# A helical minibinder on ribosomal protein uL10

The surface we are looking at belongs to large ribosomal subunit protein uL10 from Hydrogenibacillus. It spans several helices and the loops and strands beside them, mixing hydrophobic side chains with charged ones. A 77-residue minibinder covers it, mainly with its first two helices.

Here is the target: MPAEKVETVRELVARFQESAACVLVEYRGLNVAQMTELRNKLKAAGVHFKVYKNTLLRRAAEEVGLQALAPYLEGPTAAAFSADPVAAAKVITEVQKSLEPLKIKAGVLEGKVLSAEETAALAKLPSREELIAKVVGGIQAPLYRIVGVLGSVVHTPLRNFMHGLKAVAEQKQA

And here is the starting binder: SAEEAALAALEAYFLGAVREDYRAGLPPRLVETVMSHQYGEFLREGLRANGYSPEETERRTQRALRPFRAKARRLMQ

Folding the sequences together gives this model.
């Protein structure tokens, strides 16, 4: 197998293993401007998006135990990989409204193959960003101090502010 | 302990989110998988911020995820 194809299969294996989710799309019918719009919106969401040959996708899927993907790998395929389980599905579902030829073929979530319908349903579940906002809005100061939720939800300024509140509370308790 | 109370509150928050998604008609398998992933990531980030080693962080996260998944499945029956 040529060195370029070996490198691509290695990349895909790593992406399947490292990503929480993958969304496979058919992009046939999109013009260059529409593909650029799709790439830009996925990039803005932190989603890796690239066109791959189906033979290389099948090979990589077999290596990571995702053989059930094989039936979906027909026609031009692009793959969107994300560390967030729902980000790619959310962007693709939104963009589909204006880029009608764009279709979801299948997805992968935590090592399991999803149908096109199941993959589209991911868009309705909350992203990490949405959950961070809800947790921050509902935080009771004494509880999150110990679990360290502030460390998982803060930008540096918010984290410094919460540390200040903790110091004042400890001073009054003493 | 206060750590136990904080972990219980975080778990309850995520189980509430599971309930909301289930009542909205979302597929139970997807709800469980996505919400378990999200809860696990919150736990990892929180444990790391509190100085736990990567090994201890993962051990504690998996210890919390097991009962969470069971409770989520019962909640969606």
């Amino acid at each position: 197998m040529p060195a370029e194809k070996v490198e691509t299969v290695r990349e895909l294996v790593a992406r399947f293993q490292e990503s929480a989710a993958c969304v496979l799309v058919e992009y046939r019918g999109l013009n260059v401007a529409q593909m650029t719009e799709l790439r830009n919106k996925l990039k803005a969401a932190g989603v890796h998006f690239k066109v791959y040959k189906n033979t290389l996708l099948r090979r990589a899927a077999e290596e990571v135990g995702l053989q059930a993907l094989a039936p979906y790998l027909e026609g031009p395929t692009a793959a969107a990989f994300s560390a967030d389980p729902v980000a790619a599905a959310k962007v693709i579902t939104e963009v589909q409204k204006s880029l009608e030829p764009l279709k979801i073929k299948a997805g992968v979530l935590e090592g399991k193959v999803l149908s096109a319908e199941e993959t589209a349903a991911l868009a309705k579940l909350p992203s990490r960003e949405e959950l961070i906002a809800k947790v921050v809005g509902g935080i009771q100061a004494p509880l999150y101090r110990i679990v360290g939720v502030l460390g998982s939800v803060v930008h540096t300024p918010l984290r410094n502010f919460m540390h200040g509140l903790k110091a004042v509370a400890e001073q009054k308790q003493a | 302990s206060a750590e136990e109370a904080a972990l219980a509150a975080l778990e309850a928050y995520f189980l509430g989110a599971v309930r909301e998604d289930y009542r909205a008609g979302l597929p139970p398998r997807l709800v469980e998988t996505v919400m378990s992933h999200q809860y696990g990531e919150f736990l990892r980030e929180g444990l790391r911020a509190n100085g736990y080693s990567p090994e201890e962080t993962e051990r504690r996260t998996q210890r919390a995820l097991r009962p969470f998944r069971a409770k989520a499945r019962r909640l969606m029956q």

All the structures and outcomes are computed predictions, untested by experiment. Each trial edits the template, meaning the best design so far, and is compared with it.

## Helix 1 and the surface around target L131

We begin with Y13->F and F14->H in binder helix 1. Y13 rests against target K134 and V135, and F14 against target L131. The predicted effect is strongly positive, and this becomes the template. The binder repositions, with F13 on target L131 and V135 and H14 only grazing L131, while binder E20 forms a salt bridge with target K134. A ring without a hydroxyl may suit this hydrophobic patch, though we cannot separate the two edits.

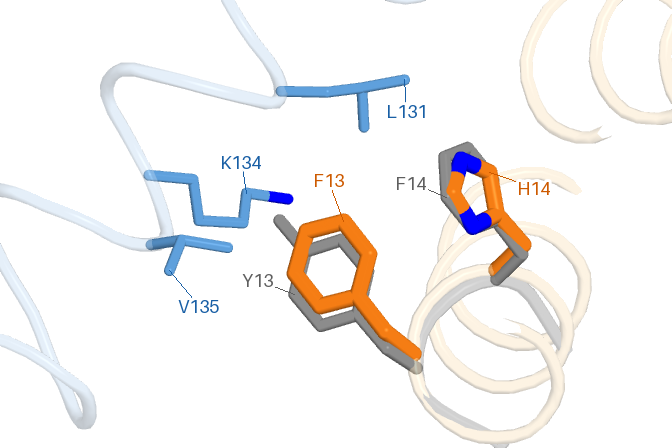
Y13->F and F14->H near target L131, K134 and V135, with the old binder superposed on the new pose; old side chains are gray, new ones orange and target residues blue. Each close-up shows one of several predicted models, with close polar atoms joined by dashes; a bond that most other predictions lack is treated as absent in the text.

Next is A17->Q, where the alanine just brushes target L131. The result is a better predicted binder, so we keep it. In an adjusted pose, Q17 reaches target P126 and L131 and hydrogen-bonds to K134, which binder F13 now touches too. The longer side chain probably fills space that alanine leaves open.

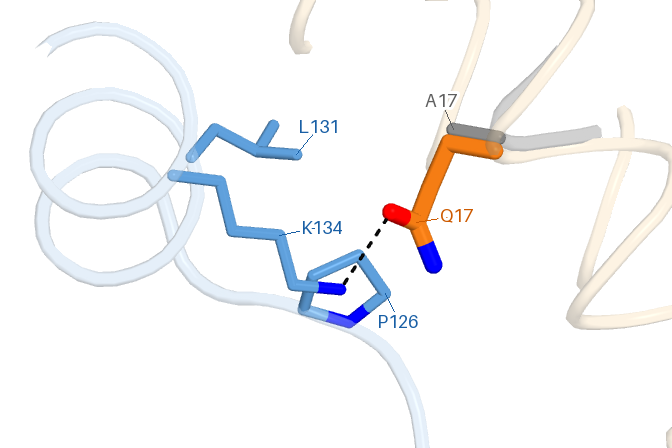
A17->Q with target P126, L131 and K134.

Now take D21->N, V31->I and Y39->F. D21 in helix 1 and V31 in helix 2 both meet target L125; Y39 has no lasting partner. The predicted effect is positive, and all three enter the template. N21 stays on L125, I31 touches it only faintly, and F39 remains unengaged. Binder Q17 loses target P126, and the E20 salt bridge disappears. Removing a charge beside a leucine could help, but the contacts offer no clear explanation.

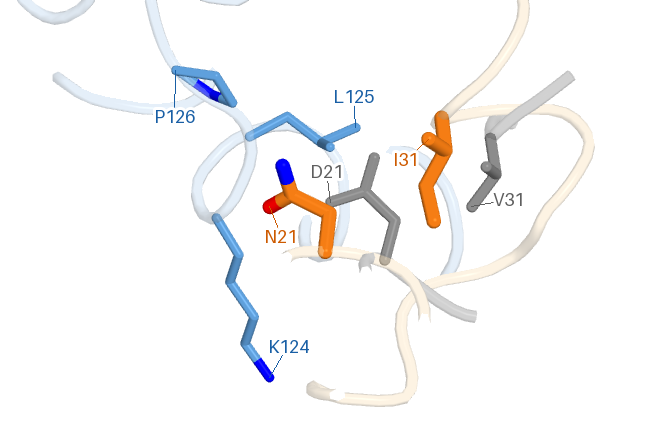
D21->N and V31->I beside target K124, L125 and P126.

The following trial combines A2->E, F13->A and Q17->L in helix 1. A2 touches target H155, F13 covers L131, K134 and V135, and Q17 meets L131 and bonds to K134. This is a poorer predicted binder, so the template stands. The binder moves, E2 and A13 find no stable partners, and L17 touches L131 and K134 without the hydrogen bond. Losing the ring's broad coverage is one plausible cause.

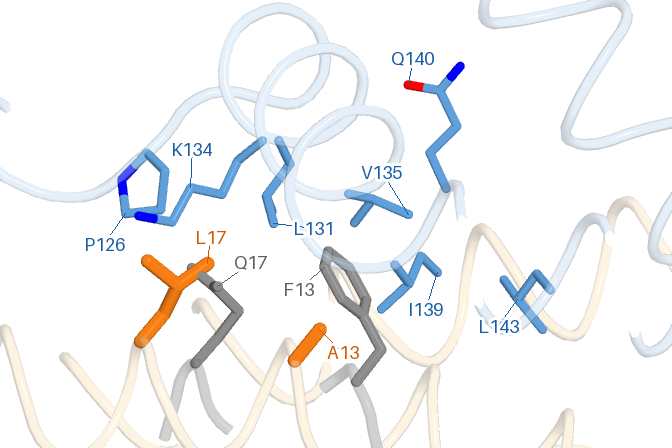
F13->A and Q17->L facing target L131, K134 and V135.

## Helix 2 and the loop leading into it

Consider E3->R, V34->D and E41->R. E3, in helix 1, makes no consistent contact. In helix 2, V34 nestles among target P85, V86 and L125, and E41 skims R128. The predicted effect is strongly negative, and we discard the edits. R3 is unengaged, D34 retains only L125, and R41 brings positive charge up to R128. As the binder shifts, its E20 regains target K134, but its Q38 loses a hydrogen bond to the target backbone at P126. Both a carboxylate among hydrophobic groups and charge repulsion could contribute.

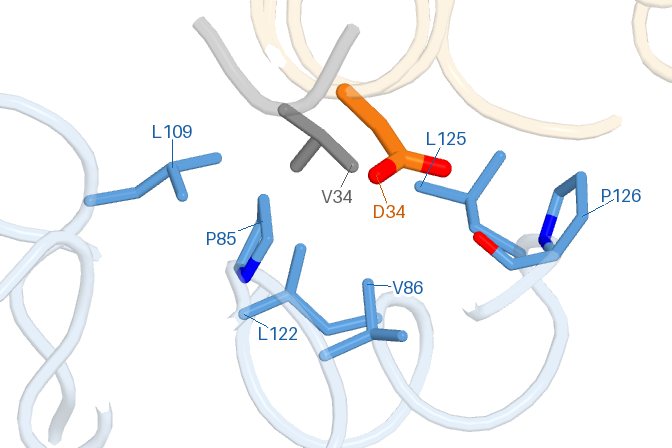
V34->D among target P85, V86 and L125.

L26->V shortens a binder loop residue lying against target K124 and L125. The predicted effect is neutral, and the template keeps leucine. Valine reaches the same partners, so the extra length seems dispensable.

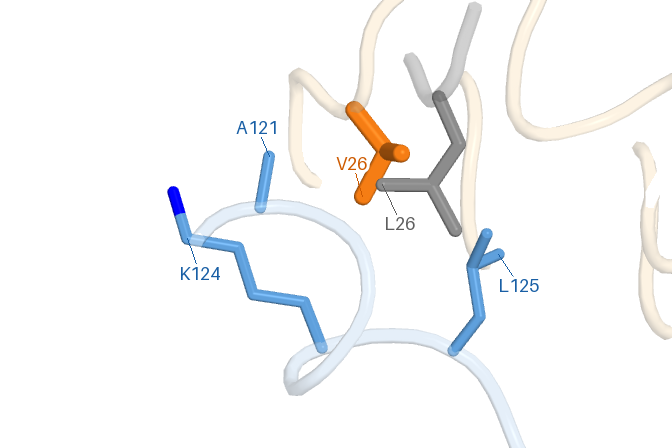
L26->V next to target K124 and L125.

Then come V34->W and A49->N, replacing the valine against target P85, V86 and L125 and an alanine that grazes N160. We get a poorer predicted binder and set it aside. N49 has no regular partner. W34 keeps valine's contacts, adds target D84 and S127, and bonds to the P126 backbone, while binder Q38 bonds to target R128. But the binder is displaced: its M35 leaves target L131, and its H37 leaves A83 and P85. The bulky ring may gain contacts at its neighbors' expense.

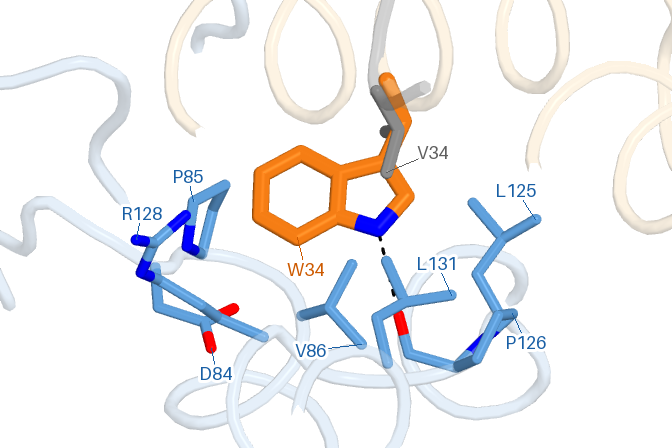
V34->W beside target D84, P85, V86, L125 and P126.

L30->R changes a helix 2 leucine seated against target L114, E118 and L122. Here the predicted effect is negative, so leucine stays. R30 keeps L122 and forms a salt bridge with E118, but binder R29 loses its own bridge to that glutamate. The new arginine also gives up L114 and approaches positively charged target K112. It apparently sacrifices hydrophobic packing merely to take over an existing ion pair.

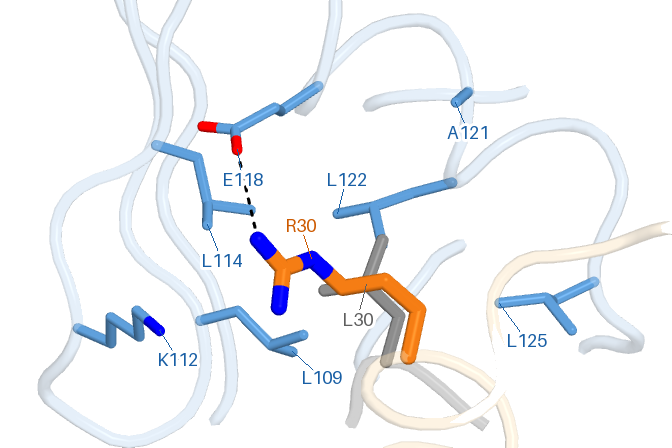
L30->R with target K112, L114, E118 and L122.

## Both helices and the target's central patch

Now we try F13->Y, R29->E and I31->L. F13 spans target L131, K134 and V135, R29 pairs with E118 near K112, and I31 brushes L125. This makes a much poorer predicted binder, which is dropped. In the altered pose, Y13 holds only V135, E29 pairs with K112 instead, and L31 settles on L125. Reduced coverage at position 13 would fit the opening trial, although none of these edits is isolated.

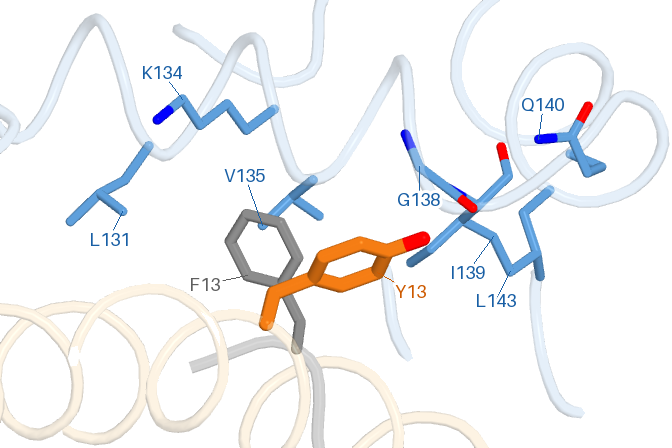
F13->Y near target L131, K134 and V135.

Q38->L replaces a helix 2 glutamine that lies against target P85, R128 and L131 and hydrogen-bonds to the P126 backbone. Its predicted effect is negative; the template is unchanged. Leucine keeps the three packing partners and adds S127, but its side chain cannot hydrogen-bond, and binder M35 loses target L131. That suggests the amide helps anchor this stretch.

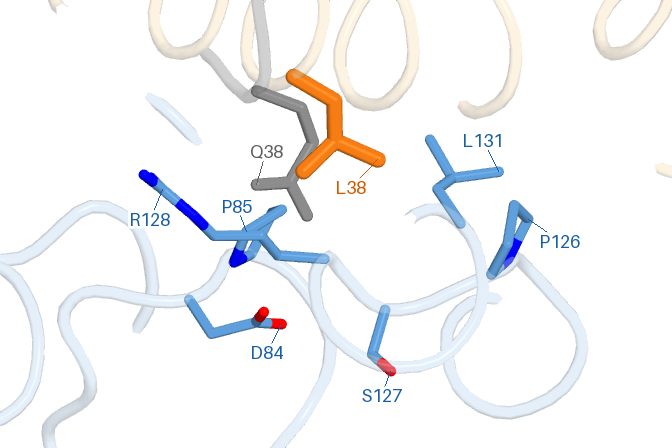
Q38->L with target P85, P126, S127, R128 and L131.

With Q17->R and R29->M, we change the residue that touches target L131 and bonds to K134, along with the partner of target E118. The predicted effect is about neutral, and neither is adopted. The binder resettles, with R17 still on L131 but near K134's like charge, and M29 skimming K112 and L114. Either the lost polar interactions are dispensable, or easing repulsion with K112 compensates.

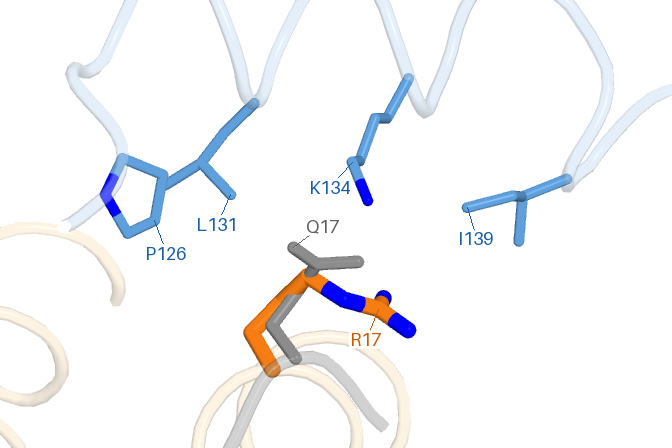
Q17->R near target L131 and K134.

## Along helix 2 and back to helix 1

H37->Y and N50->R both fall in helix 2. H37 touches target P85 and bonds to E110 and the A83 backbone; N50 touches P157 and bonds to its backbone. Predicted binding is essentially unchanged, so the template stays. Y37 keeps P85 and the A83 bond, adds A20, and touches E110 without bonding, while R50 moves to target V149. Binder R29 and L30 lose target E118 and L122, respectively. Gains and losses may cancel.

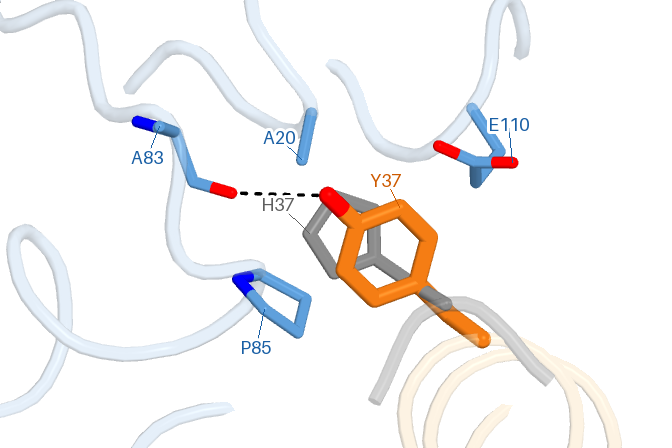
H37->Y among target A20, A83, P85 and E110.

Next we combine E3->L, Q38->V and L47->M. E3 has no fixed partner, Q38 bonds to the target's P126 backbone amid P85, R128 and L131, and L47 grazes F161. The outcome is a far poorer predicted binder, and we leave it behind. L3 only brushes target L158, M47 is unengaged, and V38 loses both P85 and the hydrogen bond. Losing the amide again is a likely contributor.

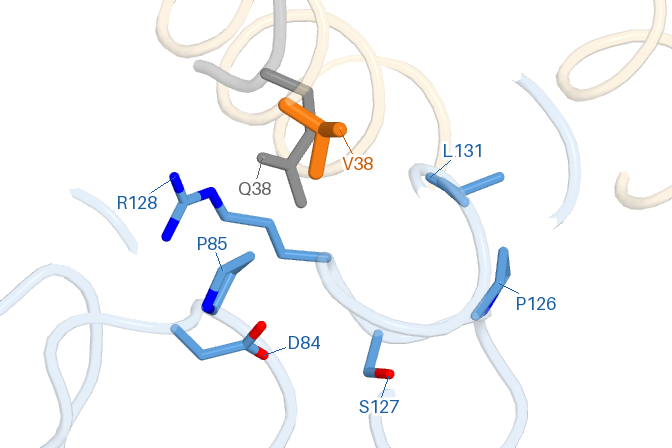
Q38->V beside target P85, P126, R128 and L131.

Take A9->S, M35->F and E41->Q. A9, in helix 1, touches target L143, M35 lies over P126 and L131, and E41 lightly meets R128. The predicted effect is roughly neutral, and we retain the template. After some repositioning, F35 adds target L125 to methionine's partners, S9 just reaches L165, and Q41 has no stable contact. Position 35 seems to accept another large hydrophobic residue.

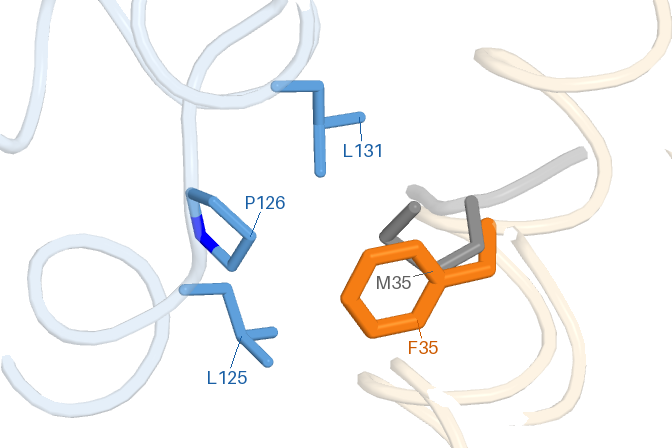
M35->F over target L125, P126 and L131.

Then we have N21->L, L30->V and Q38->E. N21 meets target L125, L30 meets L114, E118 and L122, and Q38 has its P126 backbone bond beside P85, R128 and L131. The predicted effect is negative, so these are not kept. L21 adds target P126, V30 adds L125, and binder E41 pairs with target R128. However, E38 loses P85 and the backbone bond and sits near negatively charged target D84, while binder M35 and H37 lose target L131 and A83, respectively. Glutamate's inability to donate a hydrogen bond may matter, as with the other replacements here.

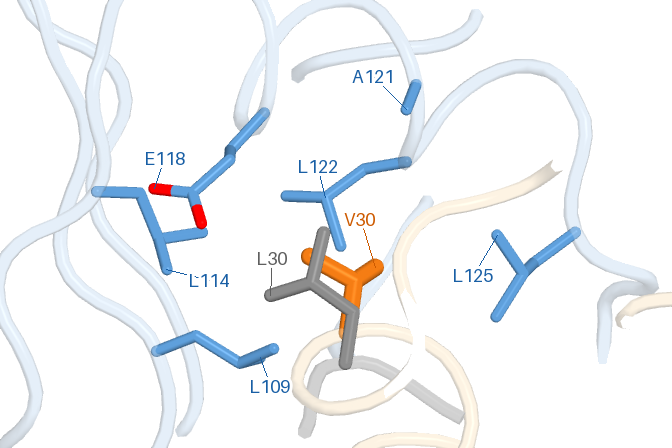
L30->V against target L114, E118, L122 and L125.

L47->V alters a helix 2 residue in faint contact with target F161. The predicted effect is neutral, and the template stands. V47 has no persistent partner, and the binder shifts, its L30 losing target E118. Position 47 probably contributes little.

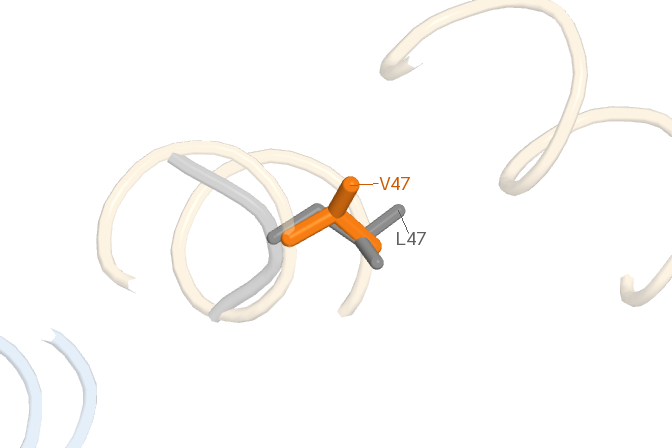
L47->V with the old binder superposed on the new pose and no target residue near enough to draw.

F13->H and M35->Q replace the ring on target L131, K134 and V135 and the methionine on P126 and L131. This is a much poorer predicted binder, and it is not carried forward. The binder moves, H13 meets V135 and L143, and Q35 only brushes P126. Both more polar residues leave L131, which plausibly explains the loss.

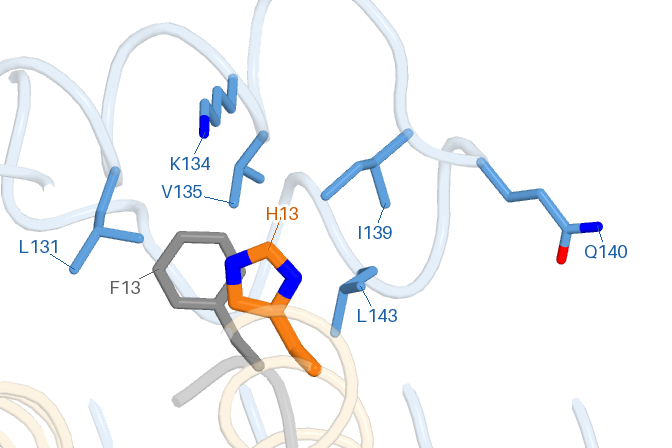
F13->H near target L131, K134, V135 and L143.

## What this surface asks of a binder

The best design carries Y13->F, F14->H, A17->Q, D21->N, V31->I and Y39->F. It is a far better predicted binder than the start, with a confidently modelled interface.

Its sequence is: SAEEAALAALEAFHLGQVRENYRAGLPPRLIETVMSHQFGEFLREGLRANGYSPEETERRTQRALRPFRAKARRLMQ

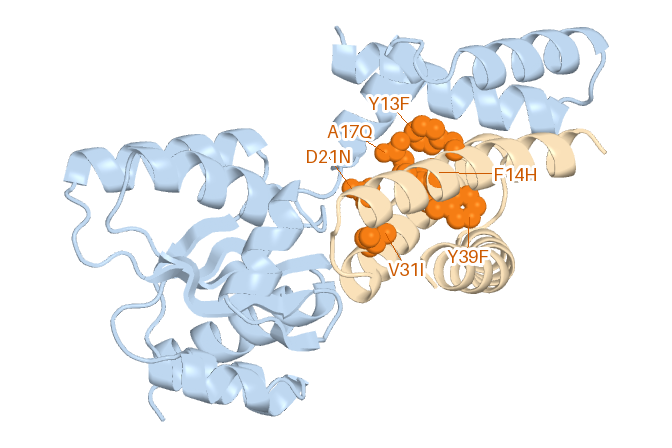
The final complex, with the target pale blue, the binder pale orange and side chains that differ from the start as orange spheres.

The predictions favor hydrophobic coverage of target L131 and its neighbors, with phenylalanine at binder position 13 and methionine or phenylalanine at 35. They prefer glutamine to alanine at 17. In helix 2, they favor leucine at 30 against target L114 and L122, compact valine at 34 between P85, V86 and L125, and glutamine at 38, bonding to the target's P126 backbone. Positions 26 and 47 tolerate valine.

They disfavor arginine at 30 and leucine at 38, each tried alone. More tentatively, since other edits came along, they argue against small or more polar residues at 13, glutamine at 35, charge or bulk at 34, and valine or glutamate at 38. On this surface, the predictions favor preserving a neighbor's fit over simply adding contacts.